A leucine on a β-strand of small ribosomal subunit protein bS6 from Cyanophyceae marks the middle of this binding site, with other hydrophobic side chains beside it and arginines and glutamates around them.

Target: MTVALKPFYETMYILRPDLGEELTQQAIEKFKTTLGDLGGEEIQVLNRGRRRLAYPIRKFSDGIYIQLNYYGGSNTVTAFERAMRLSEDVMRYLTIAQEPPEPIPGAEPLDIATPE

Starting minibinder, 65 residues: QSSPRREKFLEFAEYLLGGDPERARQSPAEKIAIYREYLREEREYLSPDSVAGIEEEIRKLEAAQ

A model of the two together, with the target as the first chain:
């Protein structure tokens, strides 16, 4: 069993607003699946909704903001961002390493190895 | 719970990606200062592609002036 001490990340990305509800959900599921295939774990998806942009992107004045929280390695992030960069549905994205909701890494005490 | 870095990231993402109404009232110089301050504080946690994106926005604002 692998120890799950991978870094924790948050990605915010913006989908073009003209997809319609069905295709929007399909895009969200596609990126969740893609992230998992690239090594993302414990993926949480939050649709923050349609929001107005401060300036147009590709003539759109709004977009659909999606938040992803996940564990993964830096190579996971690089590959995932490339997938988003190549997608015609994603207008922008931003990724940051975050502190996980769990305790400080490496805080597990050394235990006395008696049962073993 | 929510860490200060998470809350700062969400606020900055709204600012950078265009959802923050305060951004519309600020000058290019004020926007650049905010982007540079965020980079100064958070660069080591941002993905390289995200850093490059913020730097590109700074360059666009500098060129517009």

That leucine is the target's Leu94. All structures and binding effects here come from computation, and none has been measured. Substitutions are always in the binder, and each variant is compared with the template, the best design so far.

## Variant 1

What does Asp49Met + Glu57Phe do in helix 4?

Result: The modelled interface deteriorates. Binder Asp49 loses its salt bridge to target Arg85 and hydrogen bond to target Tyr93, and Glu57 its salt bridge to target Arg92. The replacements pack against these residues, but packing probably cannot make up for charge pairing.

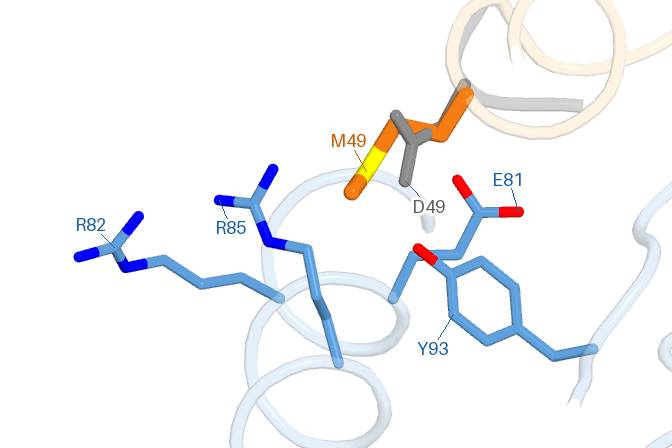
Asp49Met beside target Glu81, Arg85 and Tyr93, with the old side chain gray, the new one orange and target residues blue. Each close-up shows one of several predicted models, with close polar atoms joined by dashes; the description keeps to bonds found in a majority of the models.

## Variant 2

How does Leu10Arg + Gly18Val + Glu22Ser + Ser50Asn fare?

Result: It is predicted to be severely damaging, and no reliable pose emerges. In the template, binder Ser50 sits against target Leu94 and hydrogen-bonds to the target's Thr95 backbone. Asparagine may crowd that spot, or valine may strain the loop at binder Gly18.

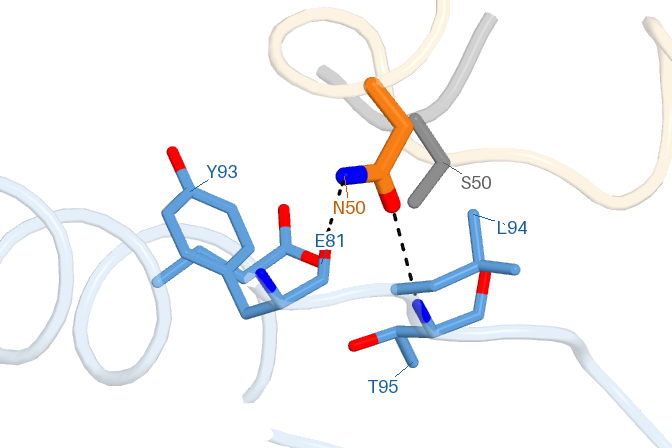
Ser50Asn with target Tyr93, Leu94 and Thr95.

## Variant 3

What follows from Leu46Met + Ile54Val, in a loop and helix 4?

Result: The variant is inferior by the score. Binder Met46 still meets target Ile96, but the shorter Val54 hardly reaches target Leu94, and binder Arg5 leaves target Ile96. Thinner hydrophobic packing may be responsible.

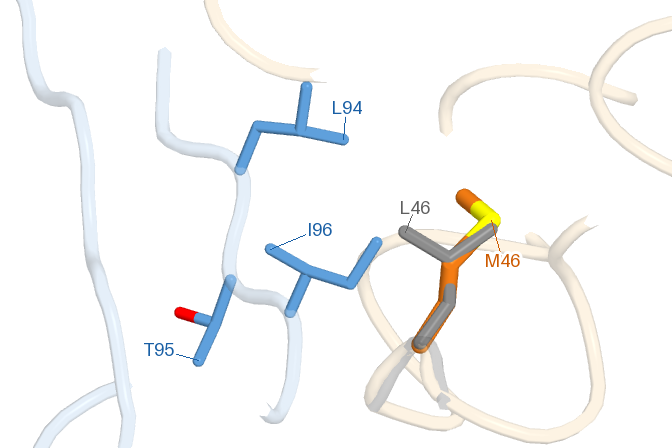
Leu46Met with target Leu94, Thr95 and Ile96.

## Variant 4

What about Leu10Arg + Gly53Asp, in helices 1 and 4?

Result: The modelled interface improves, and this becomes the template. Two binder positions that had little or no contact now form salt bridges: Arg10 with target Glu10, and Asp53 with target Arg92. Together they seem to outweigh Arg10's proximity to target Arg48 and the loss of some packing, including binder Ile54's on target Leu94.

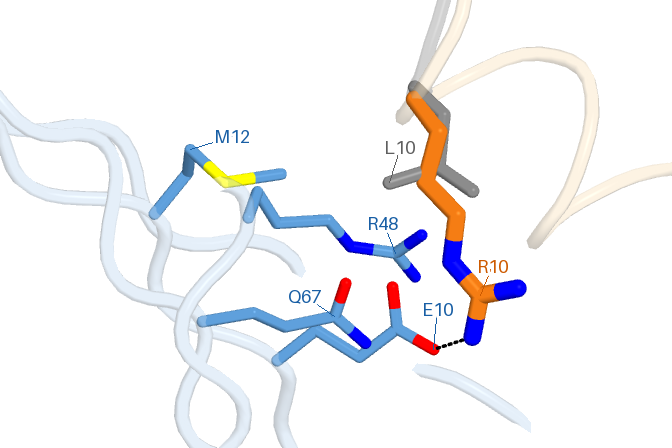
Leu10Arg among target Glu10, Met12, Arg48 and Gln67.

## Variant 5

How do the charge-preserving substitutions Arg23Lys + Asp49Glu behave?

Result: They are predicted to impair binding. Binder Lys23 gives up arginine's packing against target Ala54 and Tyr55. Glu49 keeps the bonds to target Arg85 and Tyr93, but its longer chain presses on the like-charged target Glu81. Either could be costly.

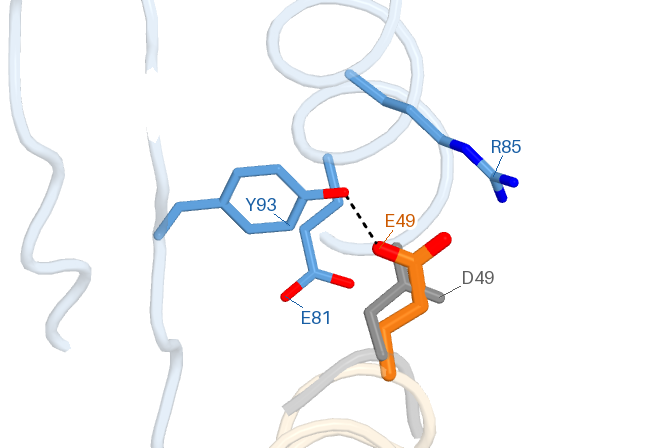
Asp49Glu with target Glu81, Arg85 and Tyr93.

## Variant 6

What is the effect of Arg5Lys + Arg10Met + Glu14Asp + Leu46Phe?

Result: The modelled interface deteriorates. Binder Met10 cannot form the salt bridge to target Glu10, and Lys5 only grazes target Gln98. These losses may matter most, since Asp14 still pairs with target Arg51 and Phe46 covers target Leu94 as well as Ile96.

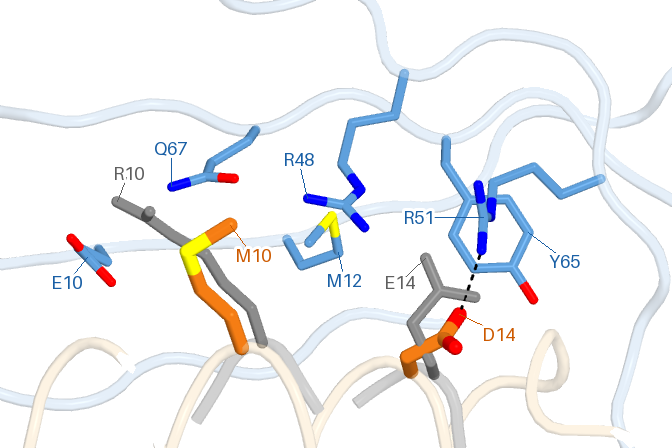
Arg10Met + Glu14Asp with target Glu10, Met12, Arg48 and Arg51.

## Variant 7

How does Arg6Tyr + Glu57Met compare with the template?

Result: It is inferior by the score. Binder Tyr6 contacts target Gln98 but drops the salt bridge to target Glu10. Met57 lies against target Tyr55 and Arg92 without glutamate's hydrogen bond and salt bridge. The missing polar contacts are a plausible cause.

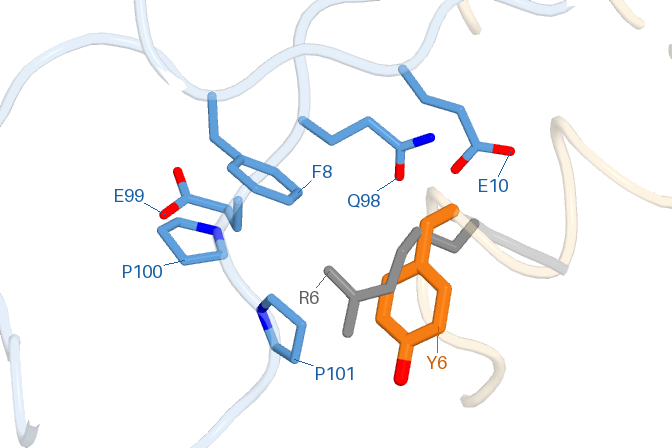
Arg6Tyr with target Glu10, Gln98, Glu99 and Pro101.

## Variant 8

What happens with Gly19Asp + Glu57Phe, in a loop and helix 4?

Result: The pair is predicted to be damaging. Binder Asp19 preserves the backbone hydrogen bond to target Arg52 and adds packing there. Phe57 touches target Tyr55 but loses the bonds to it and to target Arg92, again suggesting that position 57 prefers an acid.

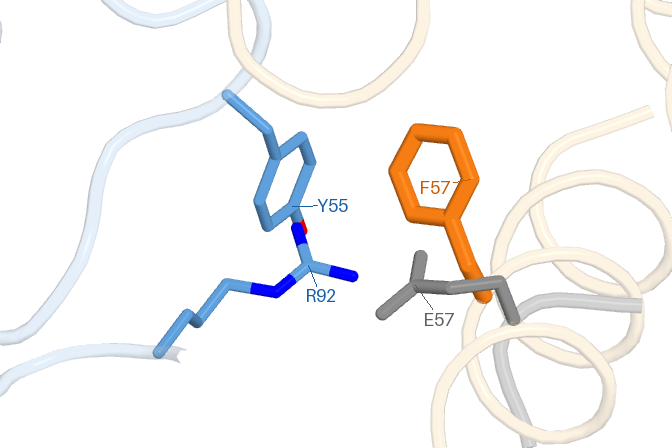
Glu57Phe with target Tyr55 and Arg92.

## Variant 9

Where does Lys31Ile + Glu42Asp + Ser47Thr + Asp53Glu lead?

Result: The modelled interface deteriorates sharply. Binder Glu53 loses the salt bridge to target Arg92 despite keeping its charge, so reach may matter. Thr47 still hydrogen-bonds to target Glu81, but its backbone bond to target Thr95 disappears. Binder positions 31 and 42 have little or no target contact.

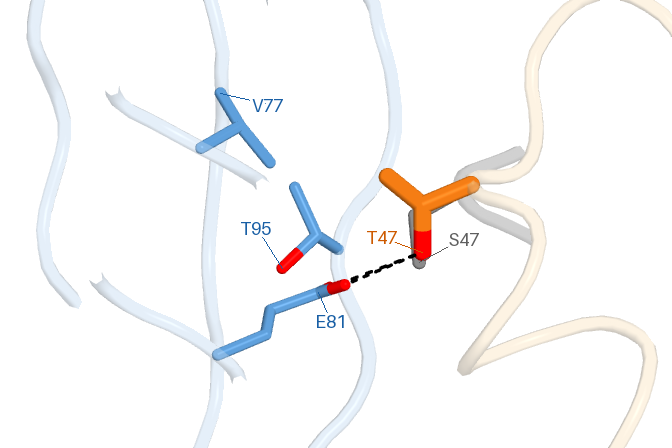
Ser47Thr with target Val77, Glu81 and Thr95.

## Variant 10

How does the binder respond to Arg5Lys + Tyr15Asn + Tyr38Lys + Leu46Ala?

Result: Predicted binding is heavily impaired, and the binder cannot be placed with confidence. Alanine removes most of the side chain that rested on target Ile96. The two binder tyrosines only brushed the target, so replacing them may instead unsettle the binder's fold.

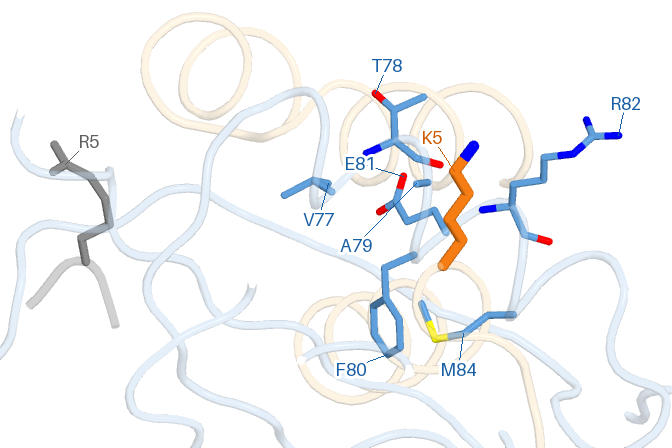
Arg5Lys, laid onto the earlier design's pose, with target Val77, Glu81 and Arg82.

## Variant 11

What comes of Ala13Pro + Leu16Asn + Tyr45Leu + Ser50Asp?

Result: The variant is far inferior by the score, with no dependable pose. Proline tends to break helices, and binder positions 16 and 50 now bring an amide and a charge to the hydrophobic target Leu94. Binder Tyr45, which covered target Ile96, is also gone. Any of these could contribute.

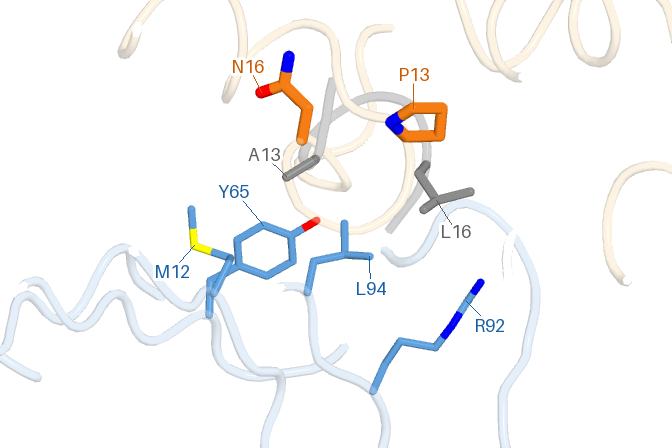
Leu16Asn + Ala13Pro, laid onto the earlier design's pose, with target Met12, Arg92 and Leu94.

## Variant 12

What does Arg6Thr + Phe9Ser + Leu17Trp + Asp49Asn change?

Result: The modelled interface deteriorates. Binder Ser9 hydrogen-bonds to target Glu10 and Gln98 but abandons phenylalanine's packing on target Met12 and Leu94. Thr6 and Asn49 lose their salt bridges, and binder Asp53 and Glu57 release target Arg92. Trp17 extends to target Tyr93, apparently without compensating.

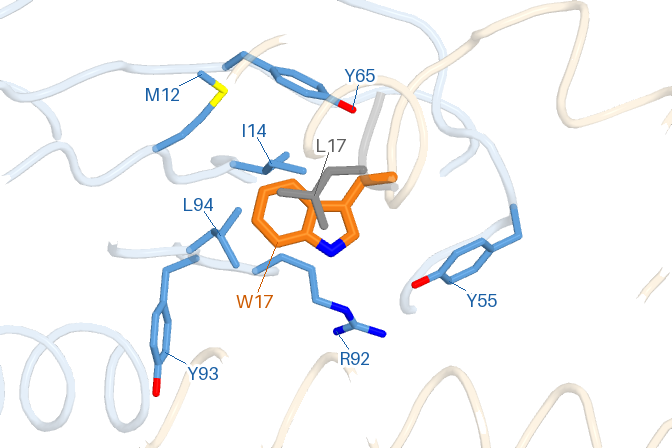
Leu17Trp with target Ile14, Tyr65, Arg92, Tyr93 and Leu94.

## Variant 13

How does Arg10Val + Glu14Asp + Arg23Tyr + Glu57Trp perform?

Result: It is predicted to impair binding. Binder Asp14 and Tyr23 keep their predecessors' contacts, but Val10 loses the salt bridge to target Glu10 and Trp57 the one to target Arg92. Binder Asp53 switches to target Arg85, leaving target Arg92 unpaired, a likely cost.

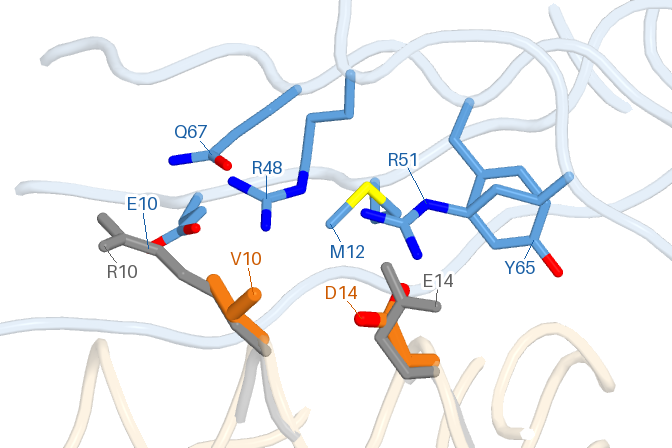
Arg10Val + Glu14Asp with target Glu10, Arg48 and Arg51.

## Variant 14

And Arg5Val + Leu16Asp + Tyr45Leu + Ser47Ile?

Result: The set is predicted to be highly damaging, and the pose is uncertain. Binder Asp16 puts a charge where leucine met target Leu94, and the side chain of Ile47 cannot hydrogen-bond to target Glu81 as serine could. Both look unfavorable, though neither is tested alone.

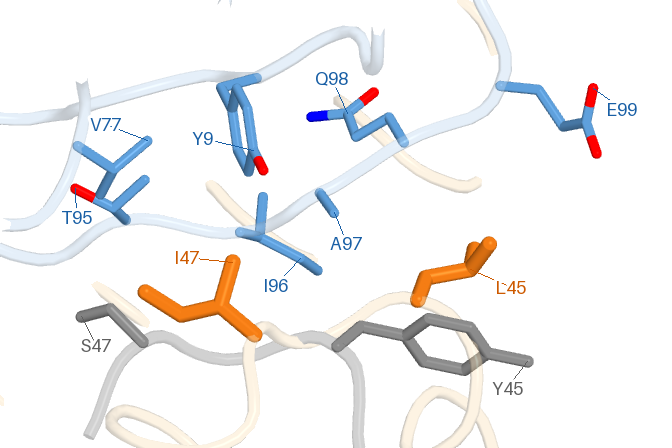
Ser47Ile + Tyr45Leu with target Val77, Thr95, Ile96 and Ala97.

## Variant 15

What is the outcome of Asp49Glu + Glu57Lys in helix 4?

Result: The modelled interface deteriorates greatly. Binder Lys57 sets a positive charge beside target Arg92 in place of a salt bridge. Glu49 makes the same contacts as in the less damaging variant 5, which points to the charge reversal as the probable extra cost.

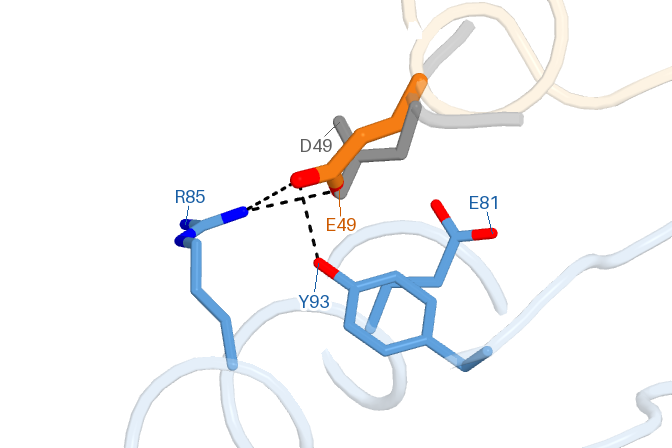
Asp49Glu beside target Glu81, Arg85 and Tyr93.

## Variant 16

How does Leu16Phe + Pro21Ala + Arg40Glu + Val51Ile turn out?

Result: It is predicted to improve binding and becomes the template. Binder Phe16 stays on target Leu94 and adds packing and a backbone hydrogen bond with target Arg92, while the backbone bond of binder Leu17 moves there from target Tyr65. The larger ring plausibly helps, but the other substitutions, without steady target contact, could act through the fold.

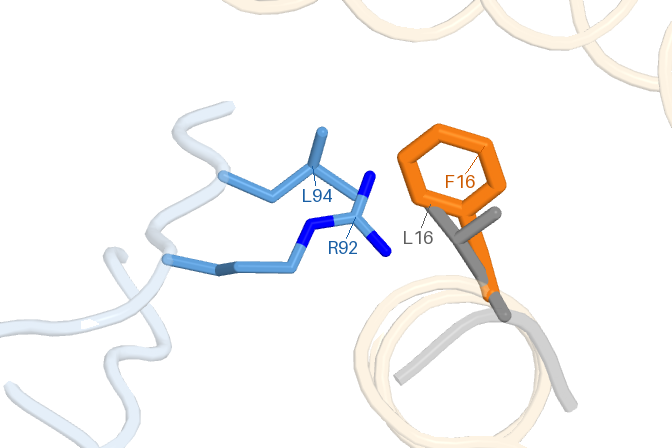
Leu16Phe with target Arg92 and Leu94.

## Variant 17

What does Phe9Gln + Arg10Tyr + Glu14Ser + Gly19Ser do to helix 1 and the following loop?

Result: The variant is markedly inferior by the score. Binder Gln9 leaves target Leu94, Tyr10 loses the packing on target Met12 and Gln67, and Ser14 forfeits salt bridges to target Arg48 and Arg51. Ser19 meets target Tyr65, which seems little return for loosening helix 1.

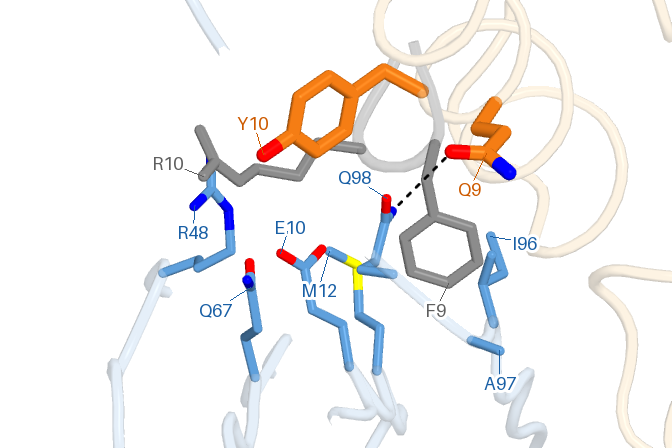
Phe9Gln + Arg10Tyr with target Glu10, Met12, Ile96 and Gln98.

## Variant 18

What results from Arg6Ser + Lys31Ile + Ser47Thr + Glu57Asp?

Result: The set is predicted to be advantageous and is carried forward. In this template binder Glu57 scarcely reaches target Arg92, whereas Asp57 forms a salt bridge with it. Ser6 trades a salt bridge with target Glu10 for a hydrogen bond, and Ile31 makes no steady contact. Thr47 adds packing on target Glu81 and Thr95 and, unlike in variant 9, keeps its backbone bond, so its effect may depend on context. No substitution earns the credit alone.

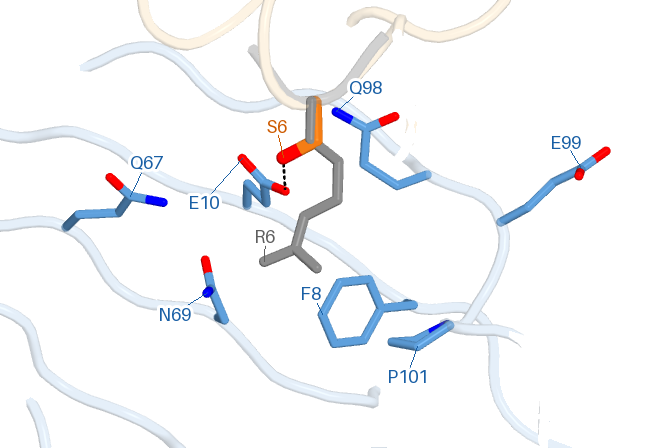
Arg6Ser with target Phe8, Glu10 and Gln98.

## The final design

The best design combines variants 4, 16 and 18. It is far superior to the start by the score, and its interface is predicted with confidence.

Final sequence: QSSPRSEKFREFAEYFLGGDAERARQSPAEIIAIYREYLEEEREYLTPDSIADIEEDIRKLEAAQ

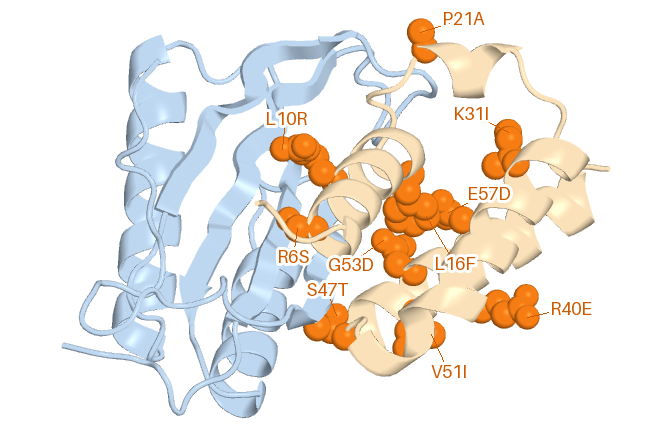
The final complex, with the target pale blue, the binder pale orange and side chains that differ from the start as orange spheres.

## What does this target want from a binder?

The predictions favor hydrophobic cover for the target's Met12, Ile14, Leu94 and Ile96. Binder Phe9, Phe16, Leu17, Tyr45, Leu46 and Ile54 supply much of it. Small hydroxyl side chains at binder positions 47 and 50 fit beside the target strand at Thr95, hydrogen-bonding to target Glu81 and the strand's backbone.

Around this core, they favor acids facing the target's arginines: binder Glu14 for target Arg48 and Arg51, Asp49 for target Arg85, and Asp53 and Asp57 for target Arg92. Length appears to count, with aspartate preferred at all three helix 4 positions. Arginine is retained at binder position 10, although its salt bridge to target Glu10 does not persist; in the final design, binder Ser6 hydrogen-bonds to that glutamate.

The predictions disfavor polar replacements at binder positions 9 and 16, smaller side chains at 45, 46 and 54, hydrophobic replacements for the helix 4 acids, and a positive charge beside target Arg92. Every variant combines substitutions, so each of these preferences is an inference.